Q: The target is a transposase from Bacillaceae: MYQRARRTFTAEFKQQMVQLYLNGKPRKDIIREYELTPSSLDKWINQHQTTGSFQEKDNLTPEQKEIQELRKRNKQLEMENDILKQAAPILGRK

The starting antibody Fv, with heavy (HC) and light (LC) chains each numbered sequentially, is: VH: EVQLVESGGGLVQPGGSLRLSCAASEIILLYVKMRWVRQAPGKGLEWVSDIFGPSDPDYADSVKGRFSISRDNSKNTMYLQMSDLRAEDTAVYYCARLEYAEDDVKEVWGQGTTVTVSS VL: DIQMTQSPASLSASVGDRVTISCQASQDIDDELNWYQHKPGRAPKLLIFDASNLHTGVPSRFSGSGSGTHFTLTISSLQPEDIATYYCLQKDTDPVTFGGGTKVEIK

A model of the two together, with the target as the first chain:
Amino acid sequence: MYQRARRTFTAEFKQQMVQLYLNGKPRKDIIREYELTPSSLDKWINQHQTTGSFQEKDNLTPEQKEIQELRKRNKQLEMENDILKQAAPILGRK
Amino acid sequence: EVQLVESGGGLVQPGGSLRLSCAASEIILLYVKMRWVRQAPGKGLEWVSDIFGPSDPDYADSVKGRFSISRDNSKNTMYLQMSDLRAEDTAVYYCARLEYAEDDVKEVWGQGTTVTVSS
Amino acid sequence: DIQMTQSPASLSASVGDRVTISCQASQDIDDELNWYQHKPGRAPKLLIFDASNLHTGVPSRFSGSGSGTHFTLTISSLQPEDIATYYCLQKDTDPVTFGGGTKVEIK
């Protein structure tokens, strides 16, 4: 007995469904009108909030991750530097 | 690792009300499904309610109109407001968080809180 | 609502035995089925998601199979800590529904 193949969806389709939800279309309506399972739609929306994309190649390369970390560290160092300059004549200036 | 702790259970008379809480040890992302499941004495597990995101609830027919699920993300807590309680609502109530990773499911459950509805 | 029928309702087996539990759906649910382990006084624990995927941290002696309407959970070599009640849950169609459970005991 052959096992039935699972349905698959393009990254583009998943993004379209998520965008409908984020734009205010009721979750139940999306499930019904596009004949989705609740678990699939919920999964796609959850995944979108963590990555912003459904493309597997949208995962950051090691070099891109390093750039992201350096930007984060740079922002932190700028904030620390501003604190050290607290004696500036005008309060609230950085 | 995320932990969930239920509270608010207790003894209540028929027709009474209780609010159950499910507190998470870490911030719950906005678009994560939270779930209540109960087990009555001598019975199996029964789904009670889900909430997806900030305002997308669903309920079992047996509790619809009497129970209300909600989230307060500022307190990192989910609630189940139970009203018009009946003997058949007597159960241990469990909360769960369902989060989907790219290649796995992160599903976490609380320890349960007991609700007893009795005259 | 989709009815989920588990069999057997209970079973008793020896340590090291292979245990198979089945779950039958009242309609085609594709692979949208989870298996849970529940011990008295403890939280339910996800074992298998989407019919056949082993959840993180679950021992490899647990496996799931099936699609459509008939599903099985297998414990390849029963251990003392596997004494529990096992439930299937369908998530293809709202409302999600549990099976009636299968209680597993050690002889």

A: All structures and binding changes here are computed predictions, not laboratory measurements.

Q: What happens with HC D56N and LC K91T? HC D56 lies against target R27, and LC K91 against target S39.

A: The pair is predicted to impair binding. The variant cannot be placed reliably, so contacts don't reveal which swap is responsible.

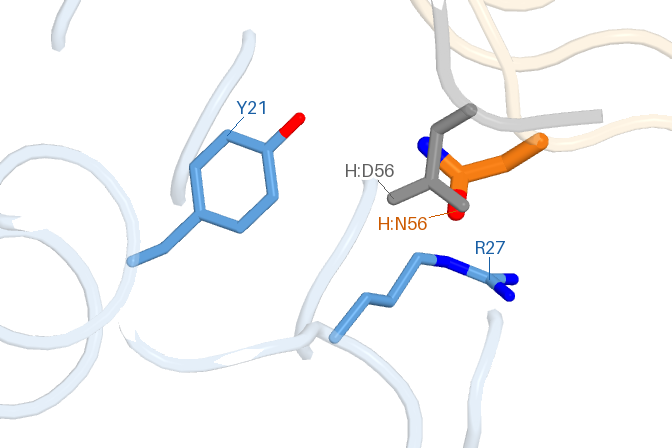
HC D56N near target Y21 and R27, with the old side chain gray, the new one orange and target residues blue. Dashes in these pictures mark polar contacts in a single prediction; the discussion ignores those that don't recur across predictions.

Q: And LC D92Y, where the aspartate only grazes target T37 and P38?

A: This is predicted to improve binding and becomes the running best. The tyrosine rests on target T37, probably offering more packing surface than the short aspartate.

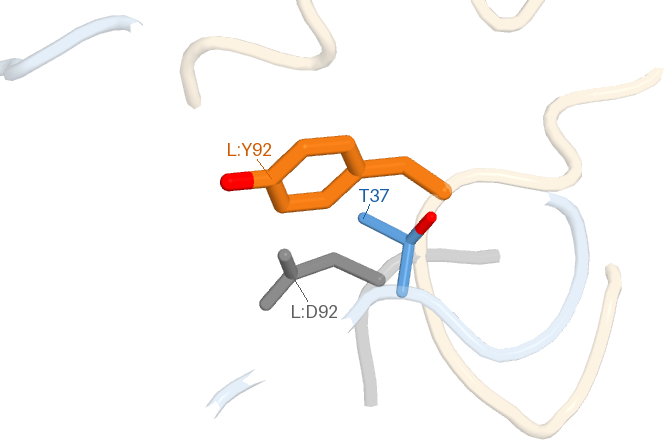
LC D92Y beside target T37.

Q: What about HC Y31G with HC D56S? The tyrosine contacts target Y21, L22, I45, Q49 and F54, with backbone hydrogen bonds to N46 and Q49. The aspartate hydrogen-bonds to target Y21 and touches R27.

A: They are predicted to impair binding severely, and no dependable pose emerges. Glycine may empty a largely hydrophobic patch and loosen the loop, though the serine could also contribute.

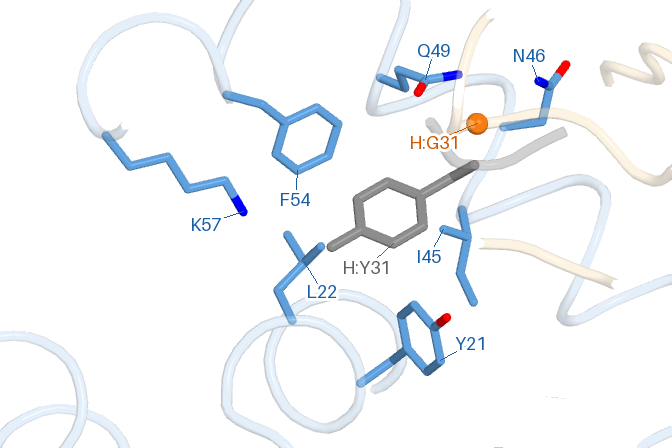
HC Y31G laid onto the earlier pose, near target Y21, L22, I45 and Q49.

Q: Suppose that same tyrosine changes through HC Y31L, alongside LC K91T by target S39?

A: Predicted binding holds level. Leucine keeps the backbone bonds and contact with target Y21, I45 and Q49, suggesting the ring is dispensable. Threonine hardly reaches target S39, while LC D50 gains a salt bridge to target K43.

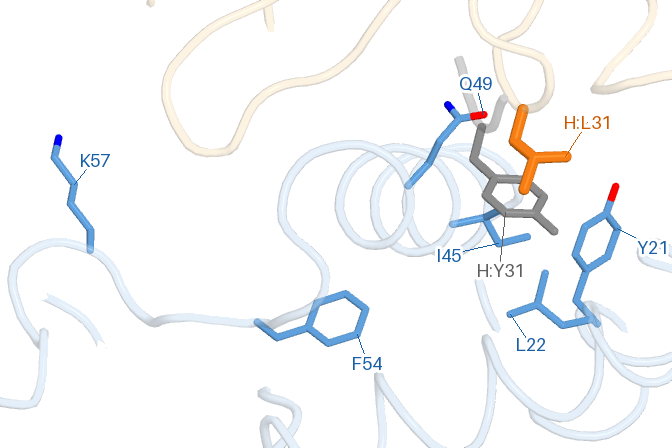
HC Y31L among target Y21, I45 and Q49.

Q: How about HC D56E, by target Y21 and R27, with LC Y92D, reverting the tyrosine on target T37?

A: Together they are predicted to impair binding. The glutamate finds no lasting contact, although LC D92 pairs with target R4 and LC E32 hydrogen-bonds to target S40. These gains apparently fail to replace what is lost.

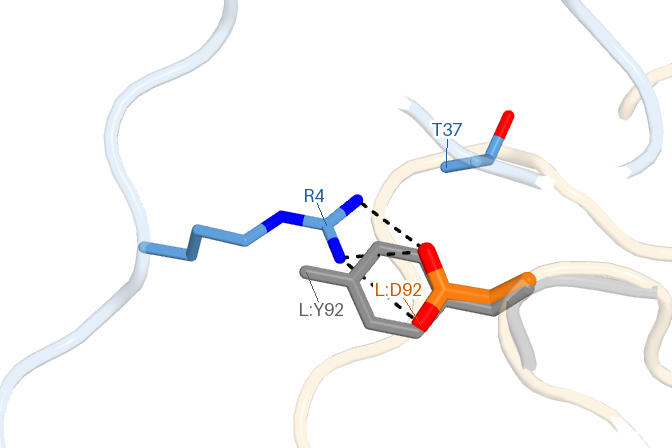
LC Y92D near target R4 and T37, with the old binder laid onto the new pose.

Q: Take HC Y31K, HC E99S, LC D30Y and LC D94V. HC Y31 covers the hydrophobic patch, HC E99 brushes target N46 and T50, and LC D30 brushes target R6. LC D94 salt-bridges target R27 and touches P38. What follows?

A: The combination is predicted to impair binding. In a shifted pose, LC Y30 lies along target R4 to R6, and HC S99 still brushes target N46. However, HC K31 misses target L22 and F54, and LC V94 disengages. Those losses may matter, but neither is isolated.

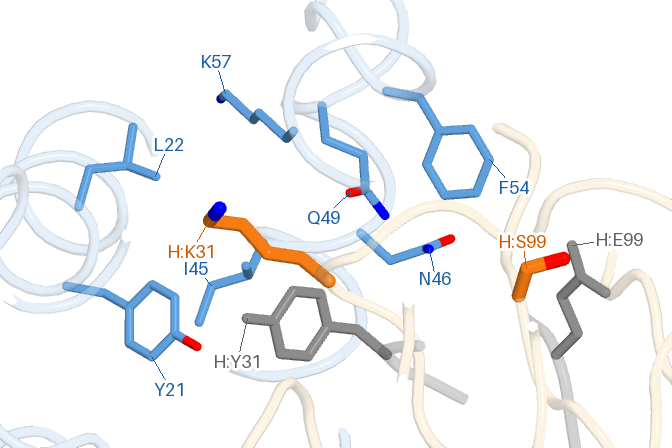
HC Y31K and E99S with target Y21, I45, N46 and Q49.

Q: What of HC L30W, at a backbone hydrogen bond to target Q49, plus LC D94T, at that salt bridge to target R27?

A: This variant is also predicted to impair binding. Tryptophan merely skims target Q49, and threonine target P38. Losing both polar links plausibly outweighs new salt bridges from HC D58 to target R27 and K28.

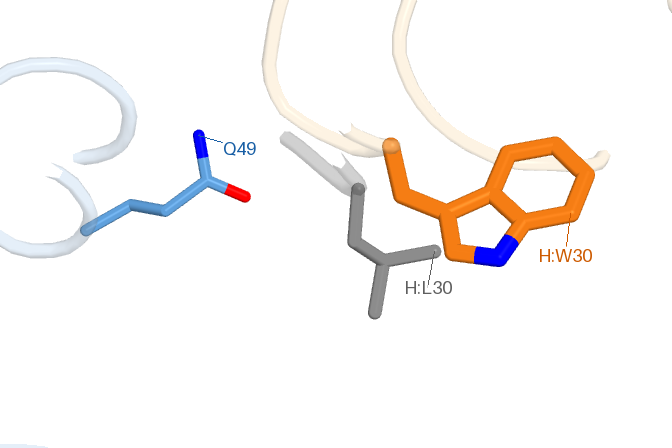
HC L30W beside target Q49.

Q: And HC E102V with LC D31H, whose original residues lightly touch target Q47 and R6, respectively?

A: Binding is predicted to stay about the same. The pose moves and histidine settles against target R6, while valine remains marginal. Neither acid seems essential here.

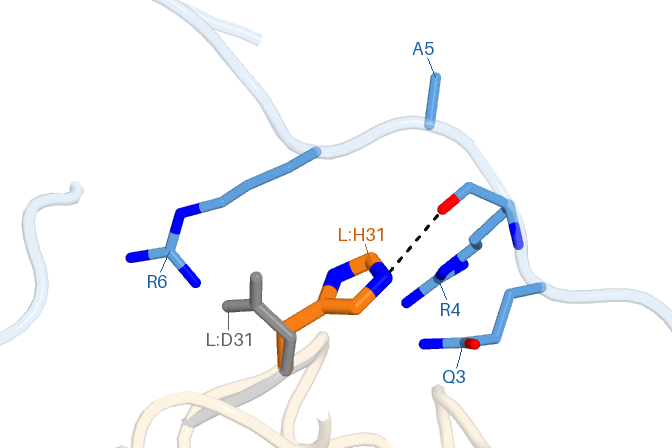
LC D31H near target R4 and R6, with the old binder laid onto the new pose.

Q: HC Y100 leans on target K43 and has a backbone hydrogen bond to target N46. What does HC Y100W do?

A: It leaves predicted binding essentially unchanged. Tryptophan keeps the bond and spreads across target D42, K43, N46 and Q47, so broader contact need not bring a benefit.

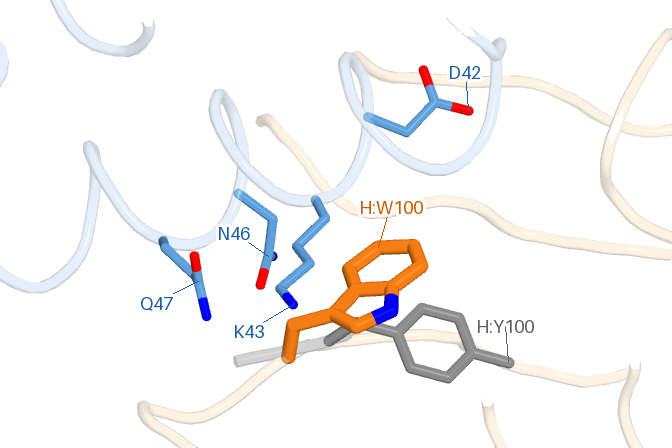
HC Y100W with target D42, K43, N46 and Q47.

Q: And HC L29P, replacing a leucine that rests on target Q49?

A: Little change is predicted. Proline scarcely meets target Q49, HC Y31 loses its bond to target N46, and HC Y100 leaves target K43. New contacts from HC E102 to target K14, K43 and W44 may compensate.

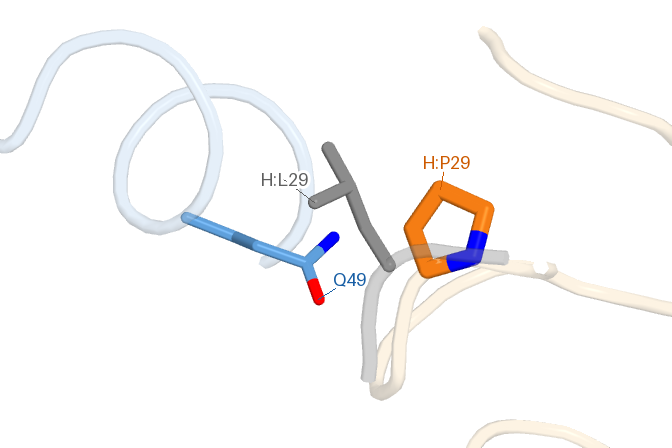
HC L29P beside target Q49.

Q: What if HC L29P, Y31N and Y100W join LC K91Y? The old residues contact target Q49, the hydrophobic patch, K43 and S39, respectively.

A: This set is predicted to improve binding, and all four join LC D92Y in the running best. HC N31 hydrogen-bonds to target Y21, HC P29 grazes target Q49, and the new rings retain target K43 and S39. The pose shifts, giving HC D56 salt bridges to target R27 and K28, and HC P57 a backbone bond to K28. These may outweigh the lost links from HC L30 to target Q49 and LC D94 to target R27, but no single swap can take credit.

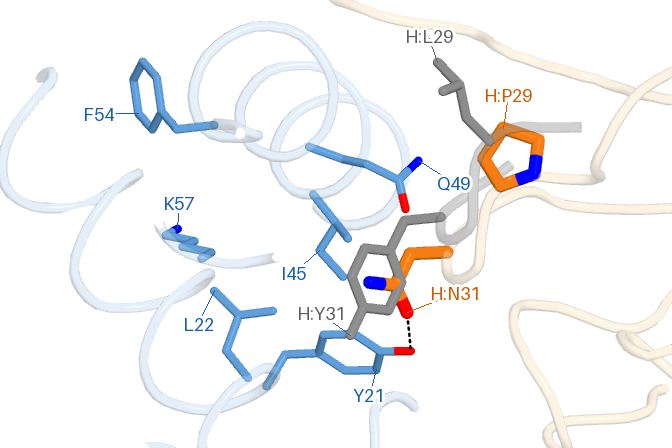
HC Y31N and L29P near target Y21, I45 and Q49.

Q: HC L30 now only brushes target Q49. How does HC L30V fare?

A: Predicted binding is much the same. Valine makes no persistent contact, but there is probably little packing to lose.

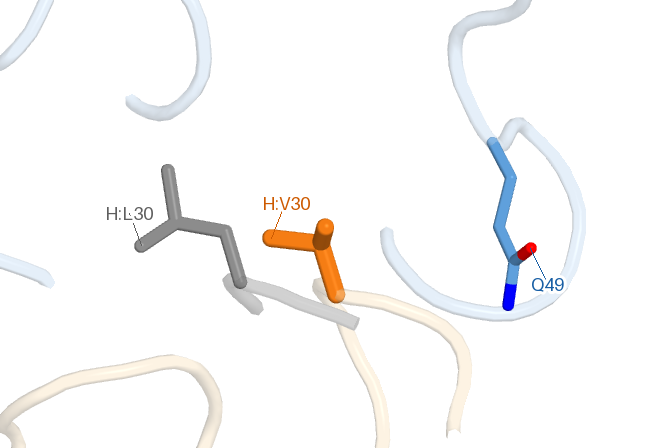
HC L30V near target Q49.

Q: What about HC I28T and D103N? The isoleucine has no stable target contact, and the aspartate hydrogen-bonds to target Q47.

A: They are predicted to improve binding, and both enter the running best. Neither new residue holds onto the target, so their own contacts don't explain it. Elsewhere, backbone bonds return from HC L30 to target Q49 and HC N31 to target N46, and HC D58 pairs with target R27, though some packing is lost. The loops may be settling differently.

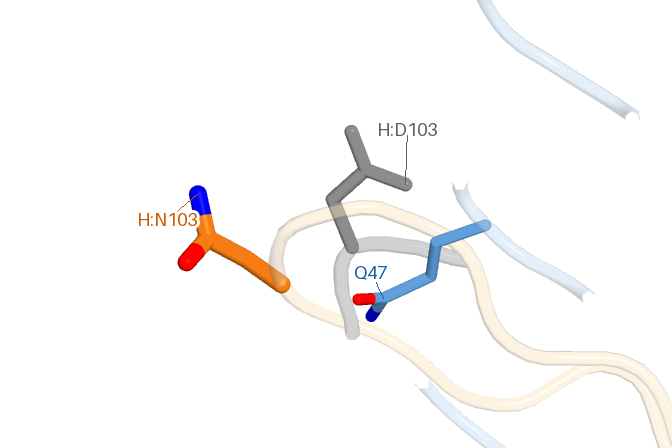
HC D103N near target Q47.

Q: And HC D56E alone, now that the aspartate salt-bridges target R27 and K28?

A: Despite keeping the charge, it is predicted to impair binding. Glutamate bonds to those residues' backbone instead, while HC P57 loses its bond to target K28 and HC D58 its bridge to target R27. The extra length probably misaligns this network.

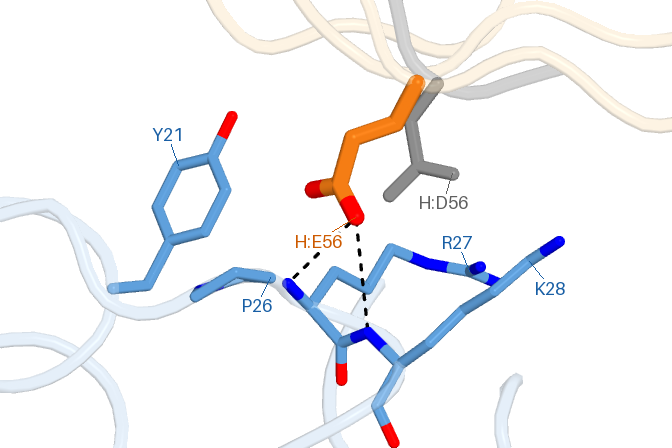
HC D56E with target P26, R27 and K28.

Q: Consider HC N31Y, F52Y and E99D with LC Y91W. HC N31 bonds to target Y21, N46 and Q49, and HC F52 nestles among target Y21, R27, D42 and I45. HC E99 grazes target N46, and LC Y91 meets target S39. What results?

A: They are predicted to impair binding greatly, leaving no trustworthy pose. Crowding by larger side chains is possible, but the cause is unresolved.

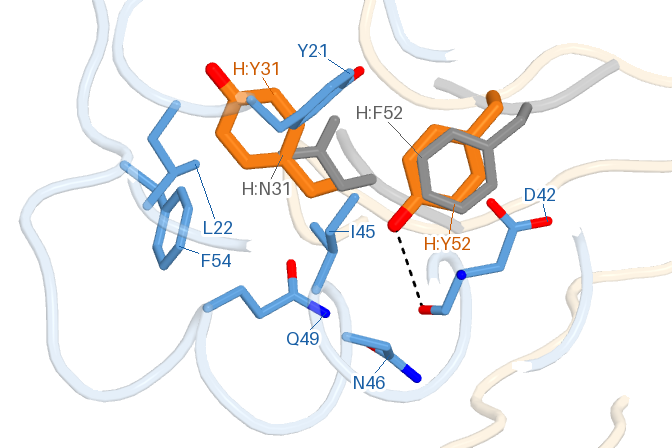
HC N31Y and F52Y near target Y21, D42 and I45.

Q: How about HC P54D, where proline skims target Y21, with LC V96L, where valine has no regular target contact?

A: The swaps are predicted to impair binding. Neither new residue engages, and HC F52 loses target Y21, although HC K33 gains packing against target D42. The rigid proline may help position its loop, but the leucine could matter too.

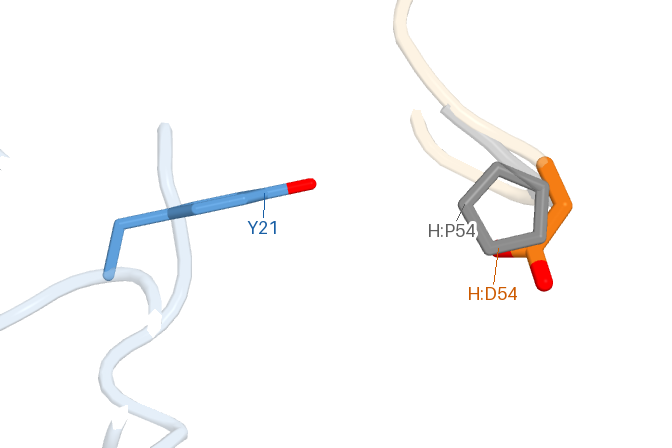
HC P54D near target Y21.

Q: Which design is best overall?

A: It carries HC I28T, L29P, Y31N, Y100W and D103N with LC K91Y and D92Y. It is predicted to bind far better than the start, with moderate confidence in the modelled interface.

Its sequence is: VH: EVQLVESGGGLVQPGGSLRLSCAASEITPLNVKMRWVRQAPGKGLEWVSDIFGPSDPDYADSVKGRFSISRDNSKNTMYLQMSDLRAEDTAVYYCARLEWAENDVKEVWGQGTTVTVSS VL: DIQMTQSPASLSASVGDRVTISCQASQDIDDELNWYQHKPGRAPKLLIFDASNLHTGVPSRFSGSGSGTHFTLTISSLQPEDIATYYCLQYYTDPVTFGGGTKVEIK

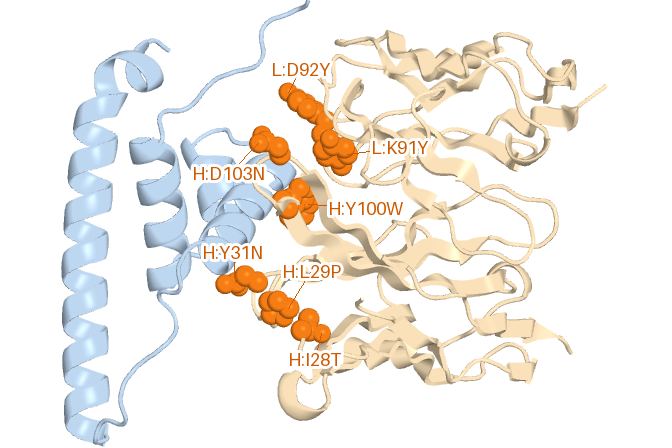
The final complex, target pale blue and binder pale orange, with side chains that differ from the start as orange spheres.

Q: What does this target want from a binder?

A: The predictions favor aspartates at HC 56 and 58 facing target R27 and K28, beside HC F52 against target Y21 and I45 and HC K33 paired with target D42. HC 30 and 31 supply backbone bonds to target Q49 and N46, with tyrosine, leucine or asparagine workable at HC 31, depending on context. Aromatic rings suit HC 100 over target K43 and LC 92 on target T37, while LC D30 and D31 complement target R6.

The predictions argue most directly against lengthening HC D56. Glycine or lysine at HC 31, tryptophan at HC 30, aspartate at HC 54 and enlarging several contact residues at once also look unfavorable, though that evidence comes from combined swaps.